# Substitutions in a minibinder against a glyoxalase-related protein

The target is the glyoxalase-related protein domain-containing protein from Enterobacterales.

Target sequence: MSHTENNDNLLCTRIEALKLTAVQDSIKQVITGFVVEGQLDITQLKLHAHLLRKKLQAEGTTLKTTHAQELVACKHGFRNWQAAIVGLKP

Starting binder sequence: SAEEIVLEYFGAKSMMSYSPEIRRKVVRVFENILKGKIKNARNTLMEIRKLDPELYEEVEIVFPYFVKRWKRRNQ

A model of the two together, with the target as the first chain:
Amino acid sequence: MSHTENNDNLLCTRIEALKLTAVQDSIKQVITGFVVEGQLDITQLKLHAHLLRKKLQAEGTTLKTTHAQELVACKHGFRNWQAAIVGLKP
Amino acid sequence: SAEEIVLEYFGAKSMMSYSPEIRRKVVRVFENILKGKIKNARNTLMEIRKLDPELYEEVEIVFPYFVKRWKRRNQ
């Protein structure tokens, strides 16, 4: 199974755990459009979480910052936001 | 352009809810970053903090990404 399919499973599981299934397609559409410039770092994940929040807010869905951060971490294969912070420390 | 960054990263509709003064300051933050005037950009961000702390927090999230991008492109 490729890393992309494993990350998709992580993302979908987290979406369900956060009770965001009603907007799952929108989350996946937005989050897959984010581009990493250079090496992935926590600054870019914070930016992507912010953009996810703004995009969903424009569609009428309020998303907590902590939930958006968990989702972008899962997209990149981290189990949660704290794992992303530790794994992407310089 | 700085205006395009603000529209893309904060949203046109959301930005129209702020006063022209605050909108101009947000644009000026990114204008200064694009010119490499990072200290001026930081000072403008601190002005935003005094006027609208919640907007400051959002701009502060985006700010370091563009500073790093400027440094990469202007090595």

All structures and outcomes here are computed predictions, not laboratory measurements.

## Step 1: Glu8→Ile and Arg69→Ile

What happens when isoleucines replace two charged residues in the starting binder?

Result: Predicted affinity is much lower. Both original side chains only graze the target, Glu8 at its Leu51 and Arg69 at its Glu37. The variant cannot be placed reliably, and such light contacts do not explain the drop. The starting design remains the template, the best design so far.

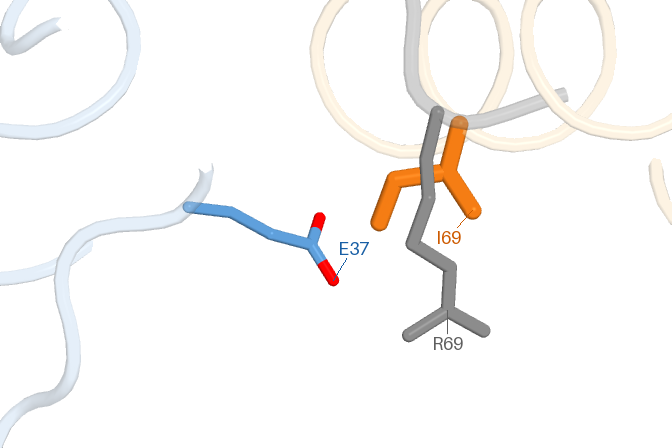
Arg69→Ile beside target Glu37, with the old side chain gray, the new one orange and the target residue blue. These views use one predicted model apiece and draw its polar contacts as dashes; the text counts only contacts that most of the models share.

## Step 2: Phe10→Pro and Tyr65→His

How do proline and histidine fare at these aromatic positions?

Result: The variant is predicted to bind much worse. In the template, Phe10 rests against target His50, while Tyr65 hydrogen-bonds to target Glu37 and lies against target Gln44 and Leu47. No dependable complex emerges afterward. Proline may distort the binder's first helix, and histidine offers less nonpolar surface.

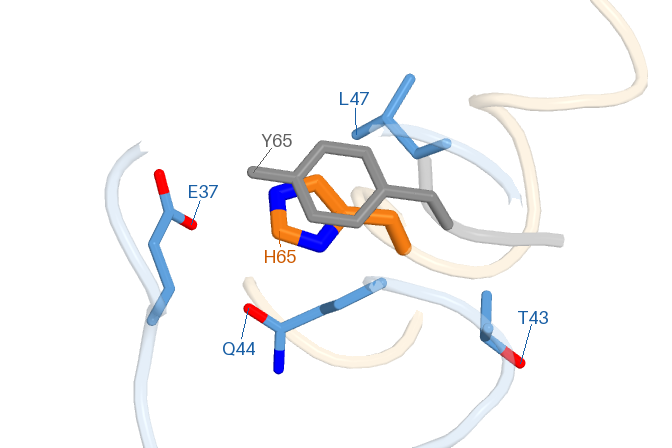
Tyr65→His near target Glu37, Thr43, Gln44 and Leu47.

## Step 3: Lys37→Arg and Tyr65→Phe

What follows from two conservative substitutions?

Result: Predicted affinity is higher, and both enter the template. Phe65 gives up tyrosine's hydrogen bond but still lies against target Glu37, Gln44 and Leu47. Binder Arg69 gains a salt bridge to that glutamate, perhaps because removing the hydroxyl makes room. Binder position 37, in a loop, has no lasting target contact either way, though its contribution cannot be separated.

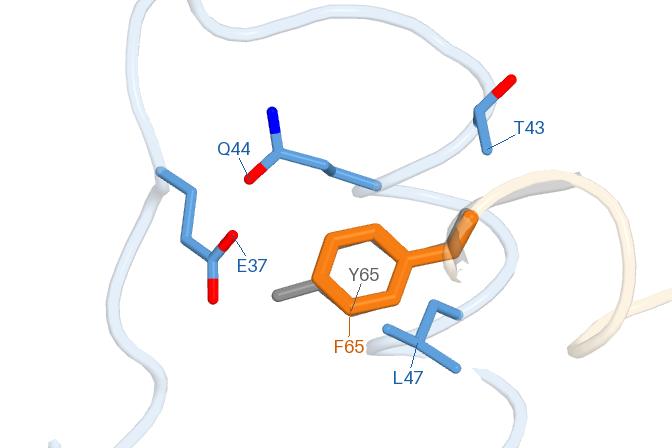
Tyr65→Phe near target Glu37, Thr43, Gln44 and Leu47.

## Step 4: Phe10→Gln and Lys68→Asp

What if a ring becomes an amide and a positive charge turns negative?

Result: This design is predicted to bind worse. Gln10 only brushes target His50, where phenylalanine packed. Lys68 had a salt bridge to target Asp41 and a hydrogen bond to target Thr43; Asp68 instead brings a like charge close to Asp41, probably repelling it. Binder Pro64 also leaves target Thr43, although binder Glu58 gains a salt bridge to target Arg53.

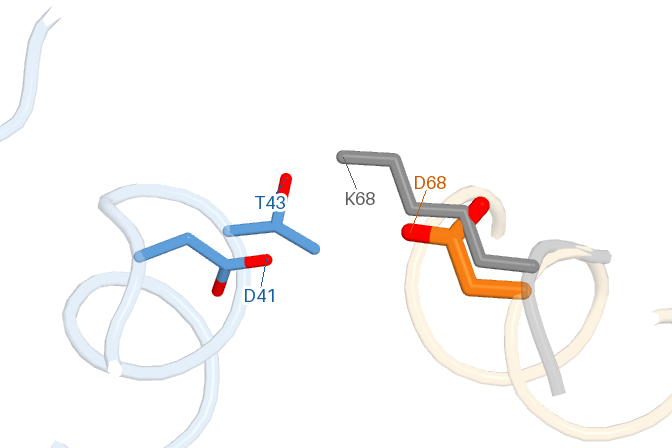
Lys68→Asp beside target Asp41 and Thr43.

## Step 5: Phe10→Val and Arg69→Lys

How does the binder respond to a smaller hydrophobic residue and a different positive one?

Result: Much lower affinity is predicted. Lys69 preserves the salt bridge to target Glu37, but Val10 loses the packing against target His50 and merely skims target Lys54. Binder Ile61 also parts from target Lys46. The missing ring seems the likelier cause.

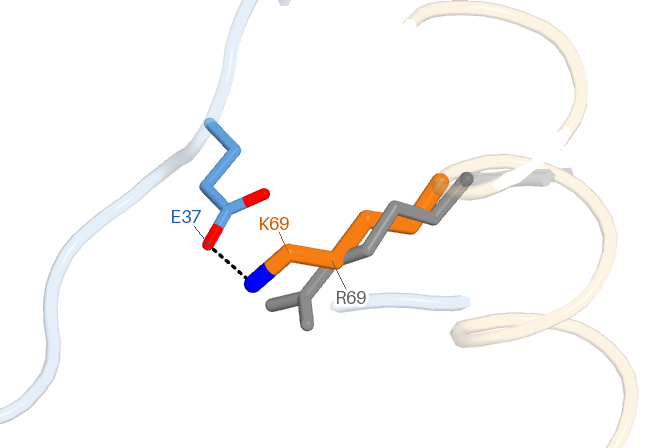
Arg69→Lys beside target Glu37.

## Step 6: Pro20→Ser and Lys71→Leu

What do these substitutions in the binder's third and fifth helices do?

Result: Predicted affinity is lower. Neither position touches the target consistently, before or after, so the contacts leave this outcome unexplained.

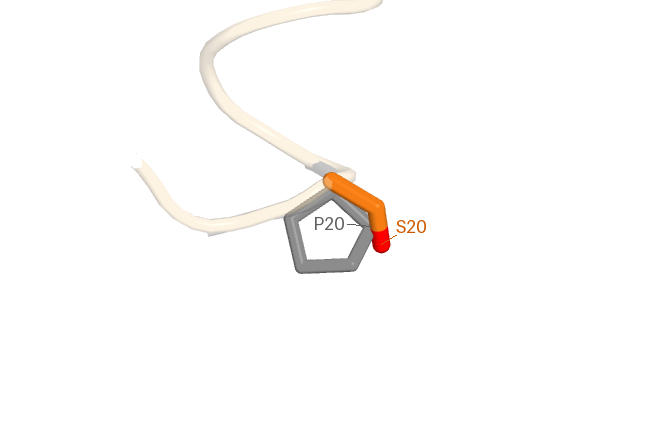
Pro20→Ser, with no target residue near enough to show.

## Step 7: Glu58→Gln and Phe65→Val

What happens when the fifth helix trades an acid for an amide and a ring for valine?

Result: The design is predicted to bind far worse. Template Glu58 lies against target His50 and pairs with target Lys54, while Phe65 covers target Glu37, Gln44 and Leu47. The variant's placement is uncertain, but lost charge attraction and valine's shorter reach could both matter.

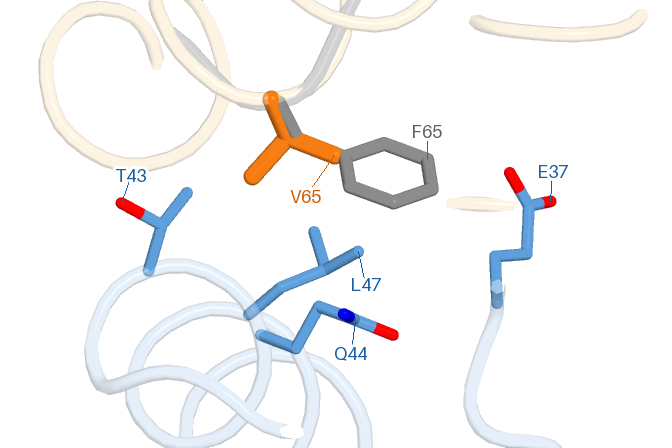
Phe65→Val, overlaid on the template's pose, near target Glu37, Thr43, Gln44 and Leu47.

## Step 8: Tyr9→Trp and Arg72→Tyr

How do a larger ring at position 9 and a new ring at 72 fare?

Result: Predicted affinity is far lower. Template Tyr9 contacts target Leu47 and Leu51, and its backbone hydrogen-bonds to target His50. Arg72 forms a salt bridge with target Glu37. Tryptophan may crowd the leucines, and tyrosine lacks arginine's charge, but no trustworthy arrangement of the variant is available to check either idea.

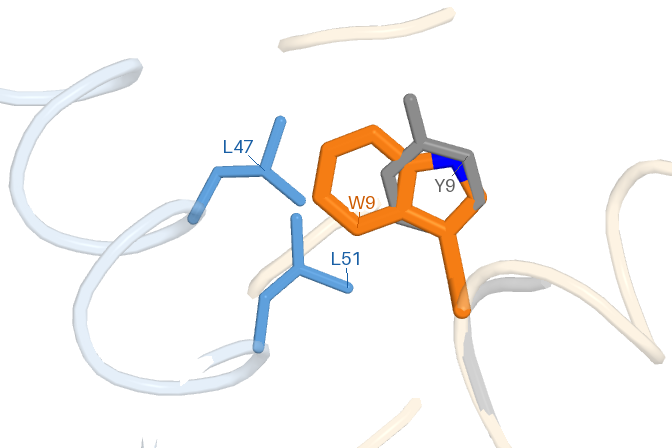
Tyr9→Trp, superimposed on the template's pose, beside target Leu47 and Leu51.

## Step 9: Tyr9→Thr and Ser14→Glu

What comes of shrinking residue 9 and adding an acid to the second helix?

Result: The variant is predicted to bind much better and becomes the template. Thr9 gives up the packing against target Leu47 and Leu51 but keeps the backbone hydrogen bond to target His50. Glu14 forms a salt bridge with target Lys54, which serine hardly reached.

Elsewhere, binder Glu58 pairs with target Arg53, binder Phe66 meets target Leu47, and binder Phe65 replaces Pro64 against target Thr43. The added charge and a smaller residue 9 may together help the binder settle against this basic stretch of helix.

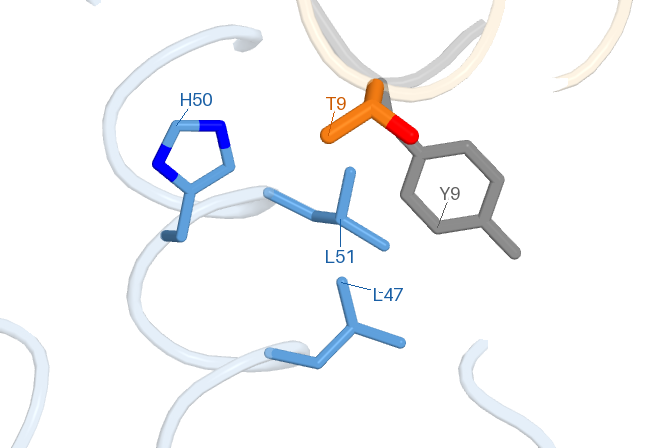
Tyr9→Thr near target Leu47, His50 and Leu51.

## Step 10: Phe10→Met and Val62→Met

What if both hydrophobic positions become methionine?

Result: Predicted affinity is much lower. Met62 retains valine's contacts with target Leu47 and His50, whereas Met10 only grazes the histidine. Binder Thr9 gains contact with target Leu51, but binder Phe66 and Lys68 lose packing against target Leu47 and Asp41, respectively. A flexible chain seems a poor replacement for the flat ring at 10, though Met62 may share responsibility.

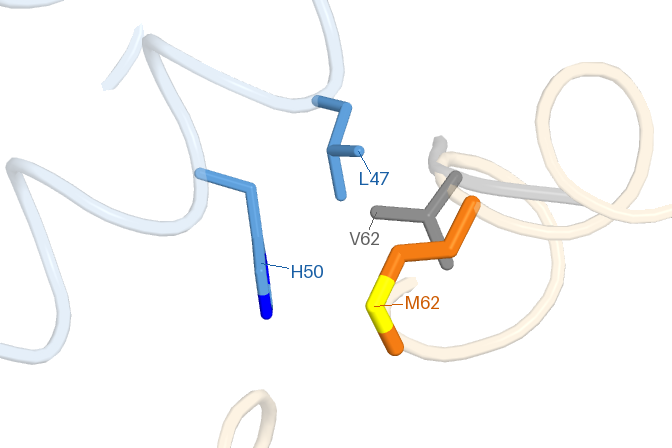
Val62→Met beside target Leu47 and His50.

## Step 11: Glu60→Leu and Pro64→Glu

How do leucine and glutamate fare at these fifth-helix sites?

Result: Higher affinity is predicted, and both substitutions carry forward. Before and after, position 60 has no persistent target contact and position 64 just brushes target Thr43. Binder Thr9 now packs against target Leu51, and binder Phe10 against target Lys54. Meanwhile, binder Phe65, Phe66 and Lys68 lose packing against target Thr43, Leu47 and Asp41, respectively. Removing proline may steady the helix, but these mixed changes give no clear explanation.

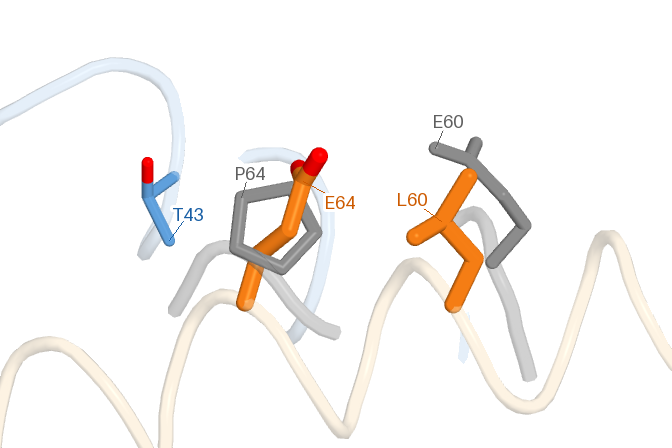
Pro64→Glu and Glu60→Leu, shown with target Thr43.

## Step 12: Phe10→Arg and Glu58→Leu

What follows when position 10 gains a charge and position 58 becomes nonpolar?

Result: This variant is predicted to bind much worse. In the template, Phe10 lies against target His50 and Lys54, and Glu58 pairs with target Arg53 and Lys54. The variant finds no convincing position. Adding a positive charge while removing a negative one probably suits this basic patch poorly.

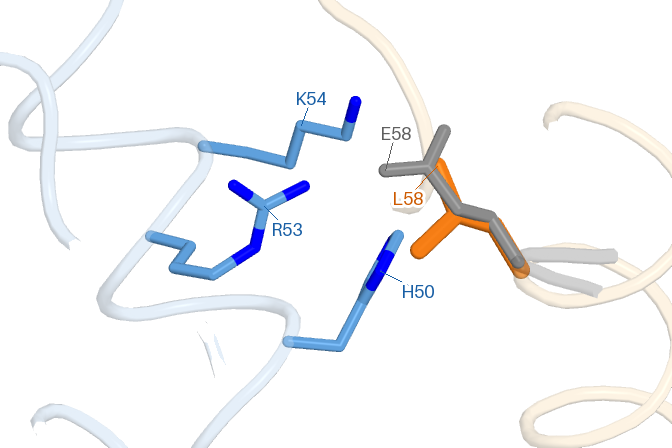
Glu58→Leu, overlaid on the template's pose, near target His50, Arg53 and Lys54.

## Step 13: Glu14→Gln and Arg73→Tyr

What is the effect of making these two charged positions neutral?

Result: Predicted affinity is far lower. Gln14 holds target Lys54 through a hydrogen bond instead of a salt bridge, while position 73 makes no regular contact in either form. Binder Phe10 leaves that lysine, and binder Glu58 and Arg72 lose their respective bridges to target Arg53 and Glu37. The charge at 14 may help seat the wider interface, although its effect is not isolated.

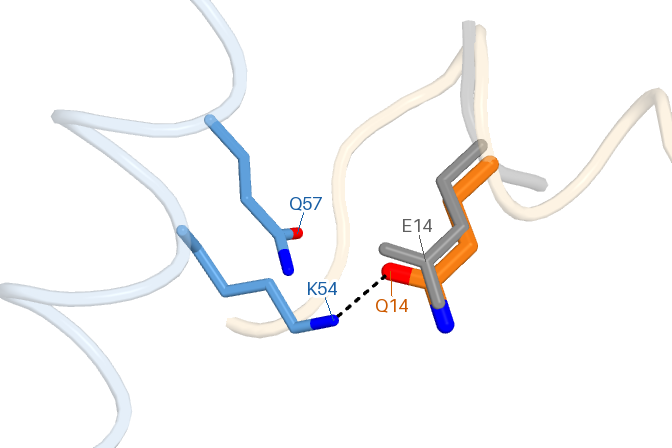
Glu14→Gln near target Lys54 and Gln57.

## Step 14: Thr9→Tyr and Phe65→Tyr

What happens when both starting tyrosines return?

Result: The design is predicted to bind far worse. Tyr9 regains contact with target Leu47, and Tyr65 its hydrogen bond to target Glu37. However, binder Arg69 loses its bridge to that glutamate, and binder Phe10 leaves target Lys54. This mirrors step 3, suggesting that the hydroxyl at 65 competes with Arg69.

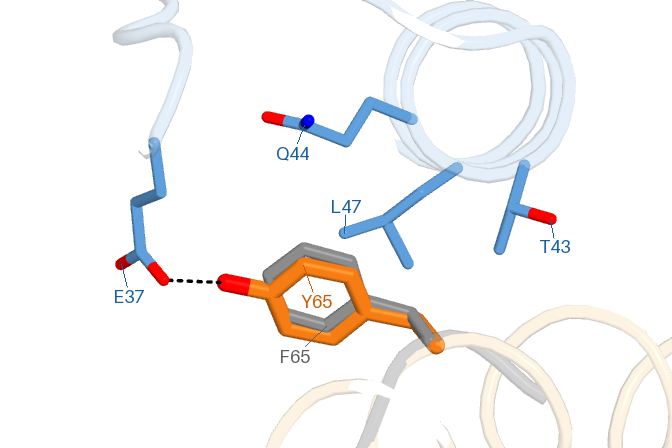
Phe65→Tyr near target Glu37, Thr43, Gln44 and Leu47.

## Step 15: Thr9→Ile and Glu58→Gln

How does a nonpolar residue 9 combine with a neutral residue 58?

Result: Much lower affinity is predicted. Ile9 still touches target Leu51 but lacks the backbone hydrogen bond to target His50. Gln58 stays against that histidine, yet trades salt bridges with target Arg53 and Lys54 for a hydrogen bond to the lysine. Binder Phe10 loses its Lys54 contact, while binder Lys68 gains a hydrogen bond to target Thr43. Either substitution could account for the drop.

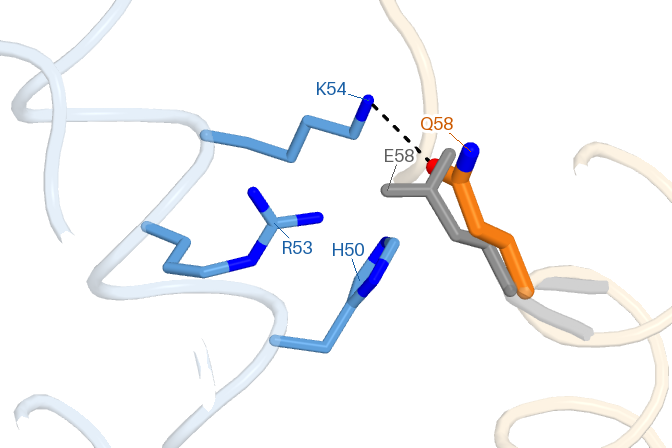
Glu58→Gln near target His50, Arg53 and Lys54.

## Step 16: Thr9→Tyr and Asn40→Glu

What if tyrosine returns at 9 alongside an acid in the fourth helix?

Result: Predicted affinity is lower. Position 40 has no sustained target contact either way. Tyr9 keeps threonine's contacts and adds target Leu47, but binder Phe10 again leaves target Lys54. That loss recurs in steps 14 to 16, suggesting that bulk at 9 displaces the neighboring ring.

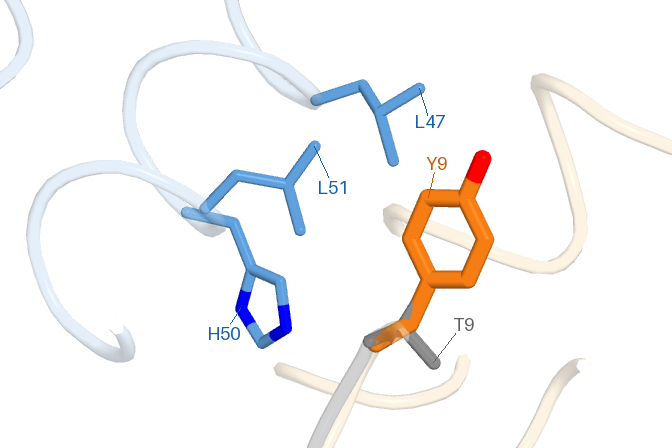
Thr9→Tyr near target Leu47, His50 and Leu51.

## The final design

The best design comes from step 11 and is predicted to bind much better than the start. It carries Tyr9→Thr, Ser14→Glu, Lys37→Arg, Glu60→Leu, Pro64→Glu and Tyr65→Phe.

Final sequence: SAEEIVLETFGAKEMMSYSPEIRRKVVRVFENILKGRIKNARNTLMEIRKLDPELYEEVLIVFEFFVKRWKRRNQ

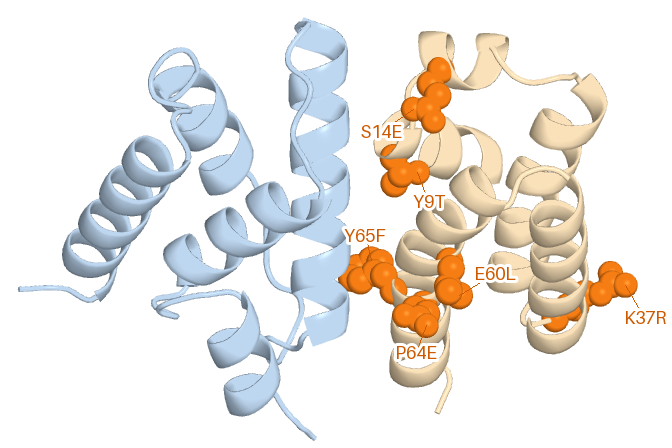
The final complex, with the target pale blue, the binder pale orange and side chains that differ from the start as orange spheres.

## What this target wants from a binder

Because substitutions come in pairs, preferences at single positions are inferences. Facing target His50, Leu51, Arg53 and Lys54, the predictions favor a small threonine at binder position 9, phenylalanine at 10, and glutamates at 14 and 58.

Around target Gln44, Lys46 and Leu47, they favor nonpolar packing from binder Ile61, Val62 and Phe65. Opposite the target's acidic loop residues, they favor positive side chains: binder Lys68 for target Asp41, and binder Arg69 and Arg72 for target Glu37.

The predictions argue against binders that enlarge Thr9, replace Phe10, neutralize Glu14 or Glu58, shrink Phe65 or restore its hydroxyl, or place an acid beside target Asp41.